The site on GspS, the type II secretion system pilot lipoprotein of Yersinia enterocolitica, posed a mixed chemical problem: its helices set hydrophobic side chains beside lysines and arginines, so a binder had to cover nonpolar surface while accommodating charge. The binder was a 124-residue nanobody. All structures and binding outcomes described here were predicted by computation, and none was measured.

Target sequence: MSIKLYLRPCVMGFVCIWLLTACQQRLNYPQPDDGIQMKQLSALVAGSQYLKQDCNRSGIPEDKVLIETALYLAKNRGWSVGNNEYNQLNNKSHERYKALVQAESAHMQKCAQLEKLVSPFLDEAKRNNNKL

Starting nanobody: QVQLQESGGGLVQPGGSLRLSCAASGRAFILEEMGWFRQAPGKGREFVASINLSGGLTDYTDSVKGRFTISRDNAKNTMYLQMNNLKPEDTATYYCARYTFISFLSDGDSNIHWGQGTQVTVSS

The two are predicted to dock like this:
């Protein structure tokens, strides 16, 4: 059973002085290990690449933007992989993309499931792409 | 409902071998992966190895490459971890995990199913 033990003690309120040390204590909650972090990031990028290249979905940003968006989201969550892992994520994403292409599943089902799974990530990637 | 049953843990001397098994029940997902994670006392859970549904994509953490081999038998819906040349640093509770190819960042537990864990102890 996975345990999510994090606190949201930053409820803005009357006793925040003492809770400022408690808010910092949420940073002591164990983060997902580096392997889980990288797998989730590479899956988001690879799934988006499959939608772009094999499902003919329009409006999906180029690979650089997909990778940078994934790392930006990881950085905002304090994940260790978000700061210096561009090349590792790029390589892992290509490996996962190849696996998606080779999977013995119906193409239409892959496209439909990936759209559902990566849609929130793609919304963020499109916003990031439009800022510049 | 999804149930994961690990087995094969135990006590072994350094240099020895163990083979972990994880039997899964329930229907496989189209974009499924399974993996092994381990947690030593006082430490966070770390990735060990993973395998996709077809068996064609495997991944390993650096400290186990060349010593551990992940495989799966889809007819038995069972994943295996062959652990050779075991070291004291490999001592941990090993958890089987089953998840979709993509687990969205903000909701990891709802997309990852964990087994109960099996203890591996490598005594020097």
């Amino acid at each position: 059973m996975s345990i999510k033990l994090y606190l949201r003690p930053c409820v803005m309120g009357f006793v925040c002085i003492w809770l400022l040390t408690a808010c910092q204590q949420r940073l002591n909650y164990p983060q997902p290990d580096d392997g889980i972090q990288m797998k989730q990031l590479s899956a988001l990028v690879a799934g988006s690449q499959y939608l772009k290249q094999d499902c003919n979905r329009s409006g999906i940003p180029e690979d650089k933007v997909l990778i940078e968006t994934a790392l930006y989201l990881a950085k905002n969550r304090g994940w260790s992989v978000g700061n210096n892992e561009y090349n590792q994520l790029n390589n892992k994403s290509h490996e996962r993309y190849k696996a998606l292409v080779q999977a013995e599943s119906a193409h239409m089902q892959k496209c439909a499931q990936l759209e559902k799974l990566v849609s929130p990530f793609l919304d963020e990637a499109k916003r990031n792409n439009n800022k510049l | 409902q999804v149930q994961l049953q690990e087995s094969g843990g135990g006590l072994v001397q350094p240099g020895g071998s163990l083979r972990l098994s994880c039997a899964a029940s329930g229907r496989a997902f189209i974009l499924e992966e399974m993996g092994w994670f381990r947690q030593a006392p006082g430490k966070g859970r770390e990735f060990v190895a993973s395998i996709n549904l077809s068996g064609g994509l495997t991944d390993y953490t650096d400290s186990v490459k060349g010593r551990f081999t992940i495989s799966r038998d889809n007819a038995k819906n069972t994943m295996y971890l062959q652990m050779n040349n075991l070291k004291p640093e490999d001592t941990a509770t090993y958890y089987c995990a089953r998840y979709t190819f993509i687990s969205f960042l903000s909701d990891g537990d709802s997309n990852i199913h964990w087994g109960q864990g099996t203890q591996v102890t490598v005594s020097s």

Numbering ran sequentially along each chain, not by an antibody scheme. Initially, binder E33 formed salt bridges with target K39 and R96, while CDR1, CDR3 and the framework supplied hydrophobic contacts. Each round was built on and compared with the best design so far, called the reference.

In round 1, the S50->V, D109->E and I112->T variant was predicted to perform worse against the target than the reference. It could not be placed reliably. Valine lacked the hydroxyl through which CDR2 S50 had hydrogen-bonded to target K39, a plausible cause, since the two CDR3 positions had made little or no contact.

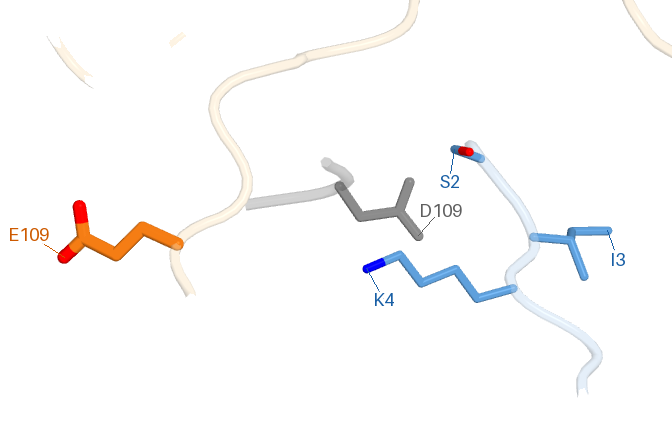
D109->E laid onto the earlier pose near target S2, I3 and K4, with the old side chain gray, the new one orange and target residues blue. Here and below, any dashes link polar atoms that lie close in one sampled model; a bond that most other predictions lack is treated as absent in the text.

With N52->F, S54->D and L105->F in round 2, predicted affinity rose sharply, and the variant became the reference. The pose shifted. In CDR2, F52 covered target A99 and L100 where asparagine had only grazed A99, and the previously idle position 54 reached target A103 and hydrogen-bonded to S105. CDR3 residue 105 extended from target L73 to L41, L44, R77 and W79, with backbone hydrogen bonds to Q40 and R77. The aromatic rings probably buried more nonpolar surface, although no replacement was tested alone.

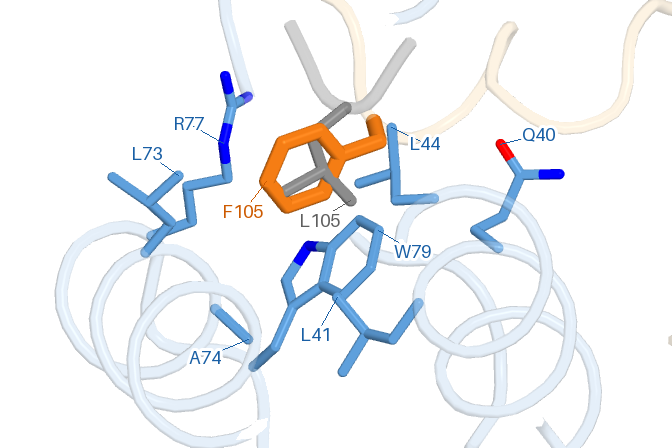
L105->F with target Q40, L41, L44, L73, R77 and W79.

Round 3 paired Y99->W with I102->A in CDR3, a predicted winner for binding that was carried forward. The larger W99 rested against target I36, which tyrosine had scarcely reached, while residue 102 exchanged target L44 and L117 for A43. Binder F104 gained target L44 and L73, perhaps using the vacated space, and binder D59 formed a salt bridge with target K39. Some backbone hydrogen bonds to target Q40 were lost.

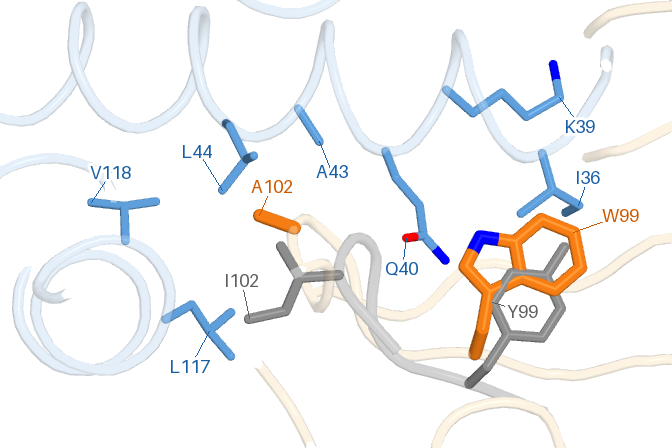
I102->A and Y99->W with target I36, K39, A43, L44 and L117.

Given E33->Y and F101->L in round 4, the nanobody was expected to bind far less readily. No dependable pose emerged. The replacements removed both the CDR1 carboxylate paired with target R96 and the CDR3 ring lying against target A43, R96 and L100, and either loss could have been responsible.

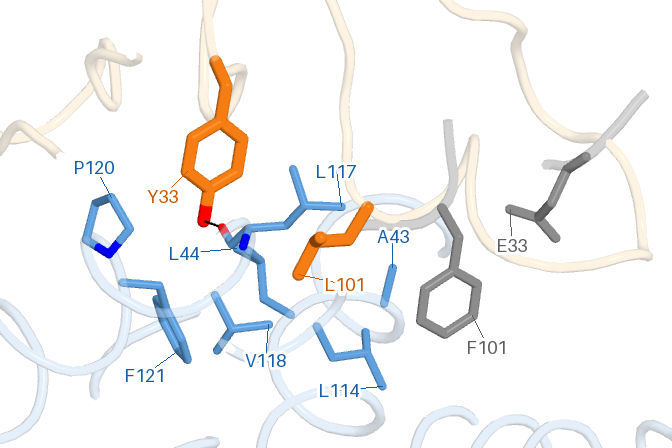
F101->L and E33->Y with target A43, L44, L114 and L117.

Much weaker binding was computed for round 5, which made F29->L, I30->L and L31->I in CDR1. Position 29 stayed out of steady contact. Residue 30 moved from target Q109 and Q113 to S105, and residue 31 from target K110, Q113 and L114 to L117. All three remained hydrophobic, suggesting that side-chain shape mattered in this loop.

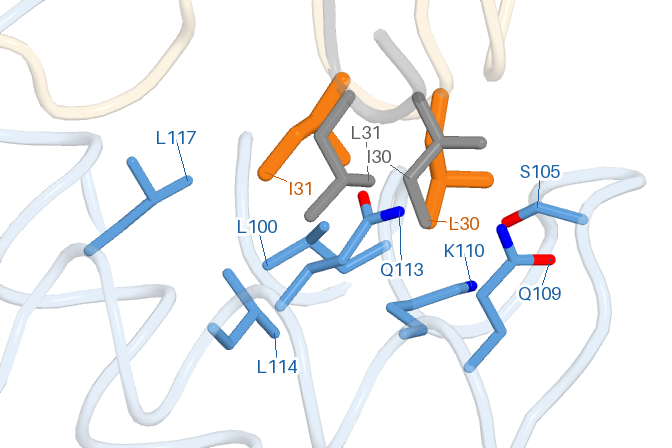
L31->I and I30->L with target S105, Q109, K110, Q113, L114 and L117.

The modelled outcome of F101->M and F104->M in round 6 was a loss of binding. In CDR3, M104 kept most of the old contacts around target L44, L73 and W79, whereas M101 retained target A43 but lost R96 and L100. This pointed tentatively to position 101, where a flexible chain may have substituted poorly for a flat ring.

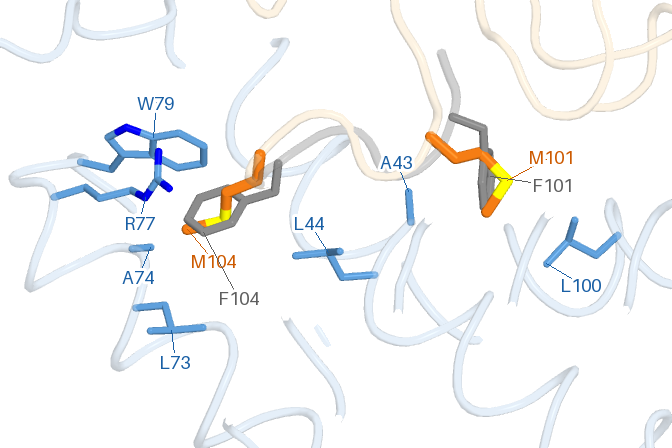
F104->M and F101->M with target A43, L44, L73, W79 and L100.

In round 7, the F52->L and L57->E variant performed far worse than the reference in prediction. In CDR2, L52 lost target L100 and only brushed A99. Residue 57, formerly against target E95, R96 and A99, kept A99 and formed a salt bridge with R96. New polar contacts, here and elsewhere, apparently did not repay the lost nonpolar cover.

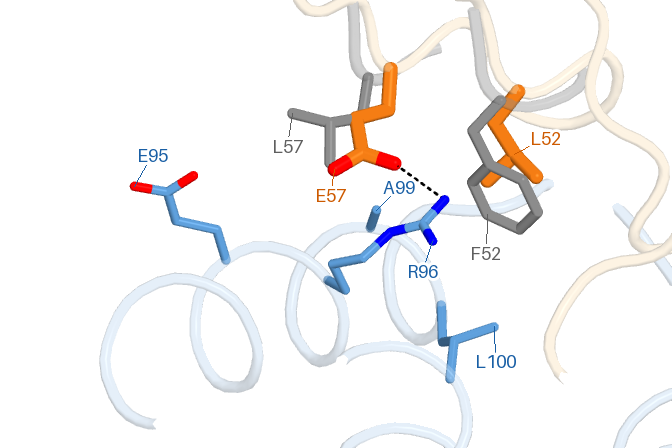
L57->E and F52->L with target E95, R96, A99 and L100.

With F52->L, A102->V and F104->L in round 8, predicted affinity fell. Binder L52 again lost target L100. In CDR3, V102 added target L44, while L104 gave up side-chain contact with target L41 and R77, and binder W99 left target I36. A second setback involving L52 suggested, without proving, that the ring there was useful.

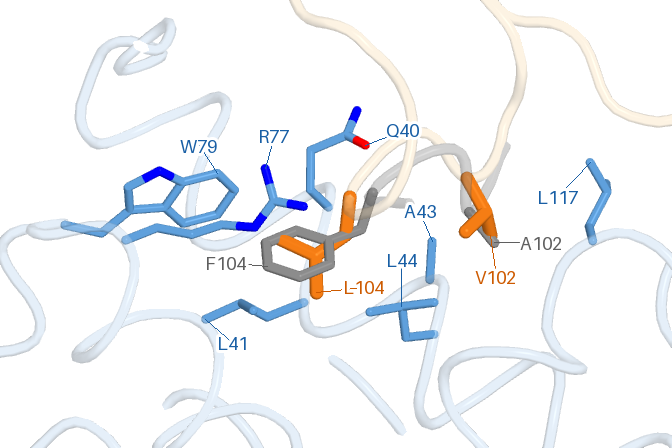
F104->L and A102->V with target Q40, L41, A43, L44, R77 and W79.

Round 9, comprising F105->W and I112->W in CDR3, was neutral for predicted binding, and the reference was retained. W105 kept target L73, R77 and P120 but lost F121, while residue 112 still only skimmed target I36. The added bulk seemed to find no further surface to cover.

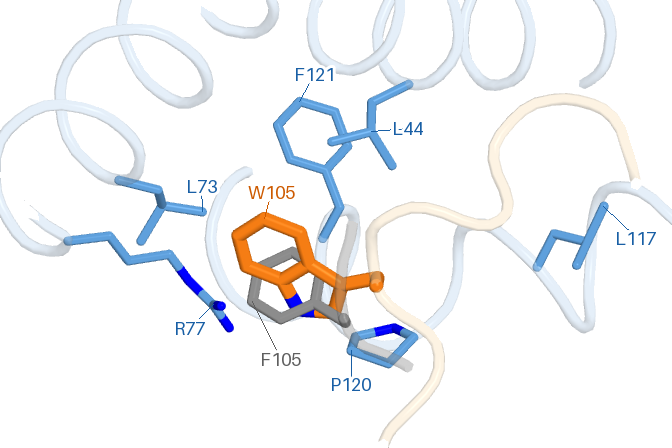
F105->W with target L73, R77, P120 and F121.

Carrying L31->N, S50->K and F105->K in round 10, the nanobody was predicted to bind much less readily. Its position on the target was uncertain. Polar groups had replaced hydrophobic ones facing target L114 (from CDR1) and L73, P120 and F121 (from CDR3), and binder K50 may have repelled target K39, the serine's former partner.

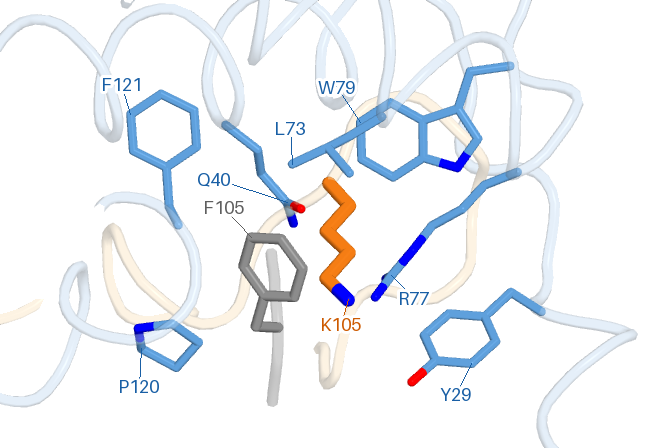
F105->K laid onto the earlier pose near target L73, R77, P120 and F121.

Essentially unaltered binding was computed for F29->K and L57->H in round 11, and neither was kept. CDR1 position 29 made no lasting contact with either side chain. In CDR2, H57 held target A99 but lost E95 and R96, possibly offset by new contacts from binder D54 to target E104 and binder D59 to target K92.

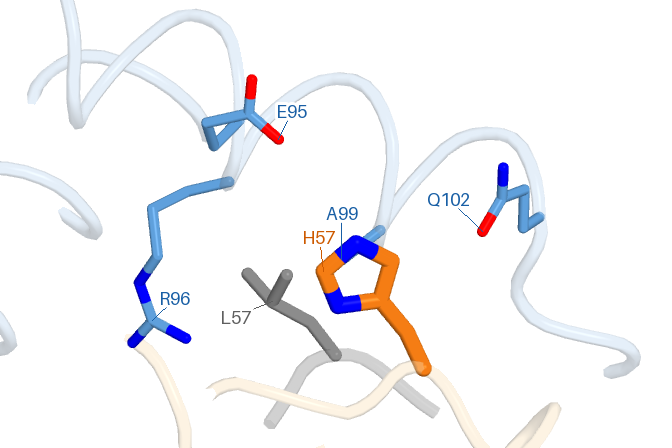
L57->H with target E95, R96, A99 and Q102.

The predicted outcome of I30->L, D59->A and F105->K in round 12 was a large loss of binding. No trustworthy complex was obtained. Alanine removed the CDR2 salt bridge to target K39, and lysine again put positive charge where a ring had met target L73, R77 and F121. L30 had also featured in an earlier setback, so the causes could not be separated.

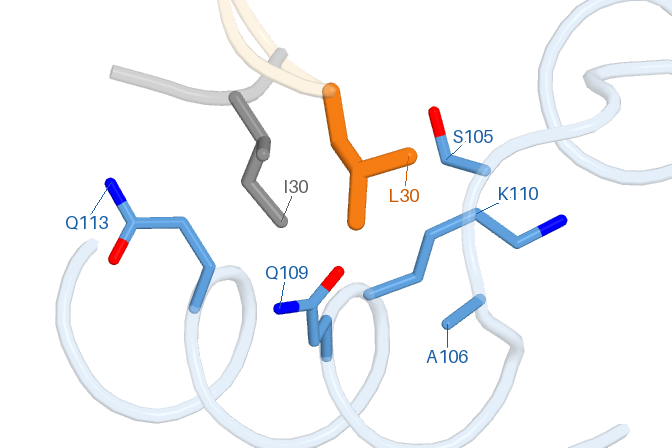
I30->L laid onto the earlier pose near target Q109, K110 and Q113.

In round 13, the T100->K, S103->G and F104->L variant was modelled on par with the reference, which stood. In CDR3, L104 kept only target W79 among its nonpolar partners, and K100 still lay against target L117. All three new residues made backbone hydrogen bonds to target Q40, and binder F105 picked up target L44, which may have compensated.

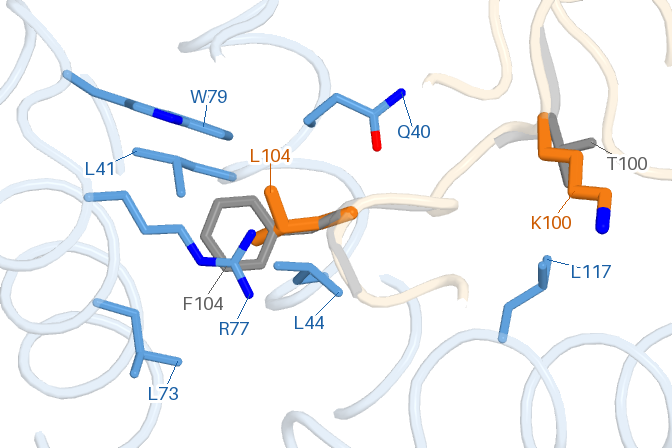
F104->L and T100->K with target Q40, L44, L73, W79 and L117.

With F52->I, F104->L and D109->R in round 14, computed affinity fell. CDR2 residue 52 left target A99 and L100 for R96. In CDR3, L104 traded target L41, L44 and L73 for P32 and Q40, and residue 109 lost a marginal contact with target P30. Poorer coverage of both hydrophobic patches was a likely explanation.

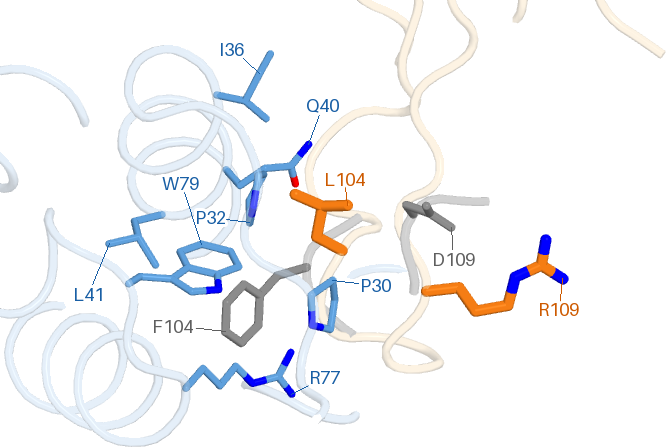
F104->L and D109->R with target P30, P32, Q40, L41 and W79.

Round 15 combined L31->F, F104->S and F105->R, a predicted loser for binding. In CDR1, F31 kept target L114 and exchanged K110 and Q113 for L100. Binder S104 left the patch around target L44 and W79 for P120 and F121, while R105 made only a backbone hydrogen bond to target R77. The polar pair appeared unable to anchor CDR3 as the rings had.

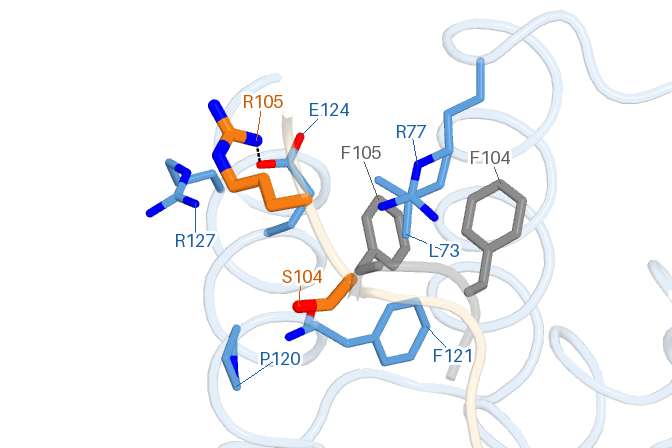
F104->S and F105->R near target L73, R77, P120 and F121, with the old binder laid onto the new pose.

After I30->V, F104->L and S110->D in round 16, the nanobody was expected to bind more readily and became the reference. In CDR1, V30 left target Q109, kept Q113 and added L114 and L117. In CDR3, L104 preserved the phenylalanine's contacts and added target A74, while residue 110, previously unengaged, met target P30 and made a backbone hydrogen bond to Q40. Binder S50 lost its bond to target K39. Because L104 had also appeared in neutral and poorer variants, the gain probably depended on its companions.

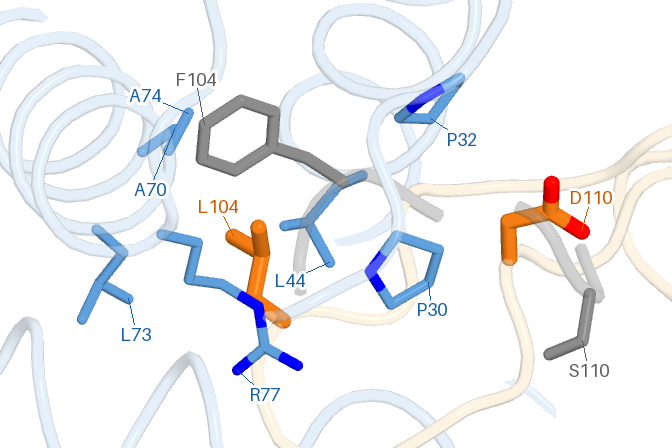
F104->L and S110->D near target P30, L44, L73, A74 and R77, with the old binder laid onto the new pose.

Much weaker binding was computed for A102->G, S103->L and F105->W in round 17. The pose shifted. Binder A102 had nestled against target Q40, L41 and W79, bonding backbone to backbone with Q40, whereas glycine made only glancing contacts. Residue 103 lost its backbone bond to target R77, while W105 stayed on hydrophobic surface. Since W105 had been tolerated earlier, disruption of CDR3 at 102 and 103 seemed the likelier cause.

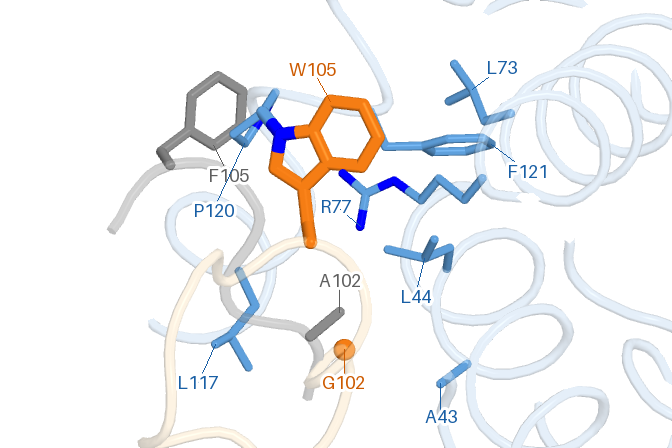
F105->W and A102->G near target A43, L44, L73, P120 and F121, with the old binder laid onto the new pose.

The outcome of L31->Y, D59->S and I112->L in round 18 was no real change in predicted binding, so the reference stood. The pose, however, was different. Binder residue 31 moved from target A43, L100 and L114 to P32, I36, Q40 and W79, residue 59 from target K39 to S119 and P120, and residue 112 from around target I36 to L117. These contacts did not explain the even result.

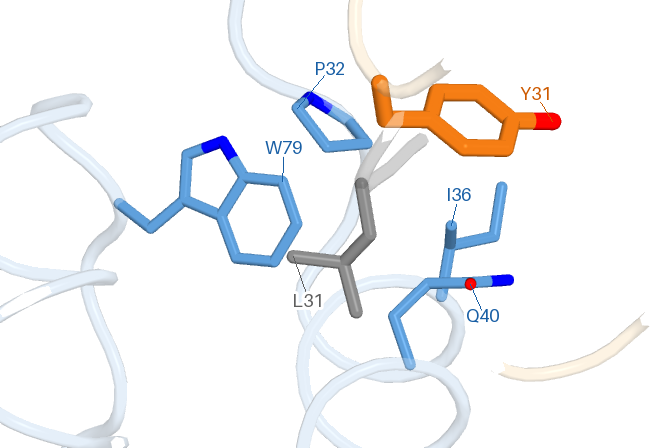
L31->Y near target P32, I36, Q40 and W79, with the old binder laid onto the new pose.

The best design was that of round 16, carrying I30->V, N52->F, S54->D, Y99->W, I102->A, F104->L, L105->F and S110->D. It was predicted to bind far better than the start, with a confidently modelled interface.

Final nanobody: QVQLQESGGGLVQPGGSLRLSCAASGRAFVLEEMGWFRQAPGKGREFVASIFLDGGLTDYTDSVKGRFTISRDNAKNTMYLQMNNLKPEDTATYYCARWTFASLFSDGDDNIHWGQGTQVTVSS

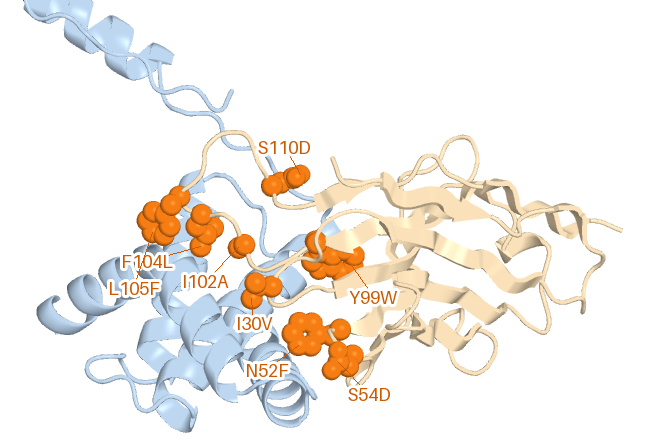
The final complex, with the target pale blue, the binder pale orange and side chains differing from the start as orange spheres.

Overall, the predictions favored a hydrophobic CDR3 spread over the target's helices: W99 on target I36, F101 on target A43, L44 and L117, a small A102 beside target Q40, leucine or phenylalanine at 104 against target L41, L44, L73 and W79, and an aromatic residue at 105 near target P120 and F121. Backbone hydrogen bonds tied this loop to target Q40 and R77. They also favored nonpolar V30 and L31 near target L114, aromatic F52 over target A99, and acidic E33 and D59 opposite target R96 and K39. Disfavored variants included those with aliphatic residues at binder position 52, positive charge at 105, loss of the ring at 101, or glycine at 102 with leucine at 103. Because replacements always came in groups, each of these preferences remained an inference.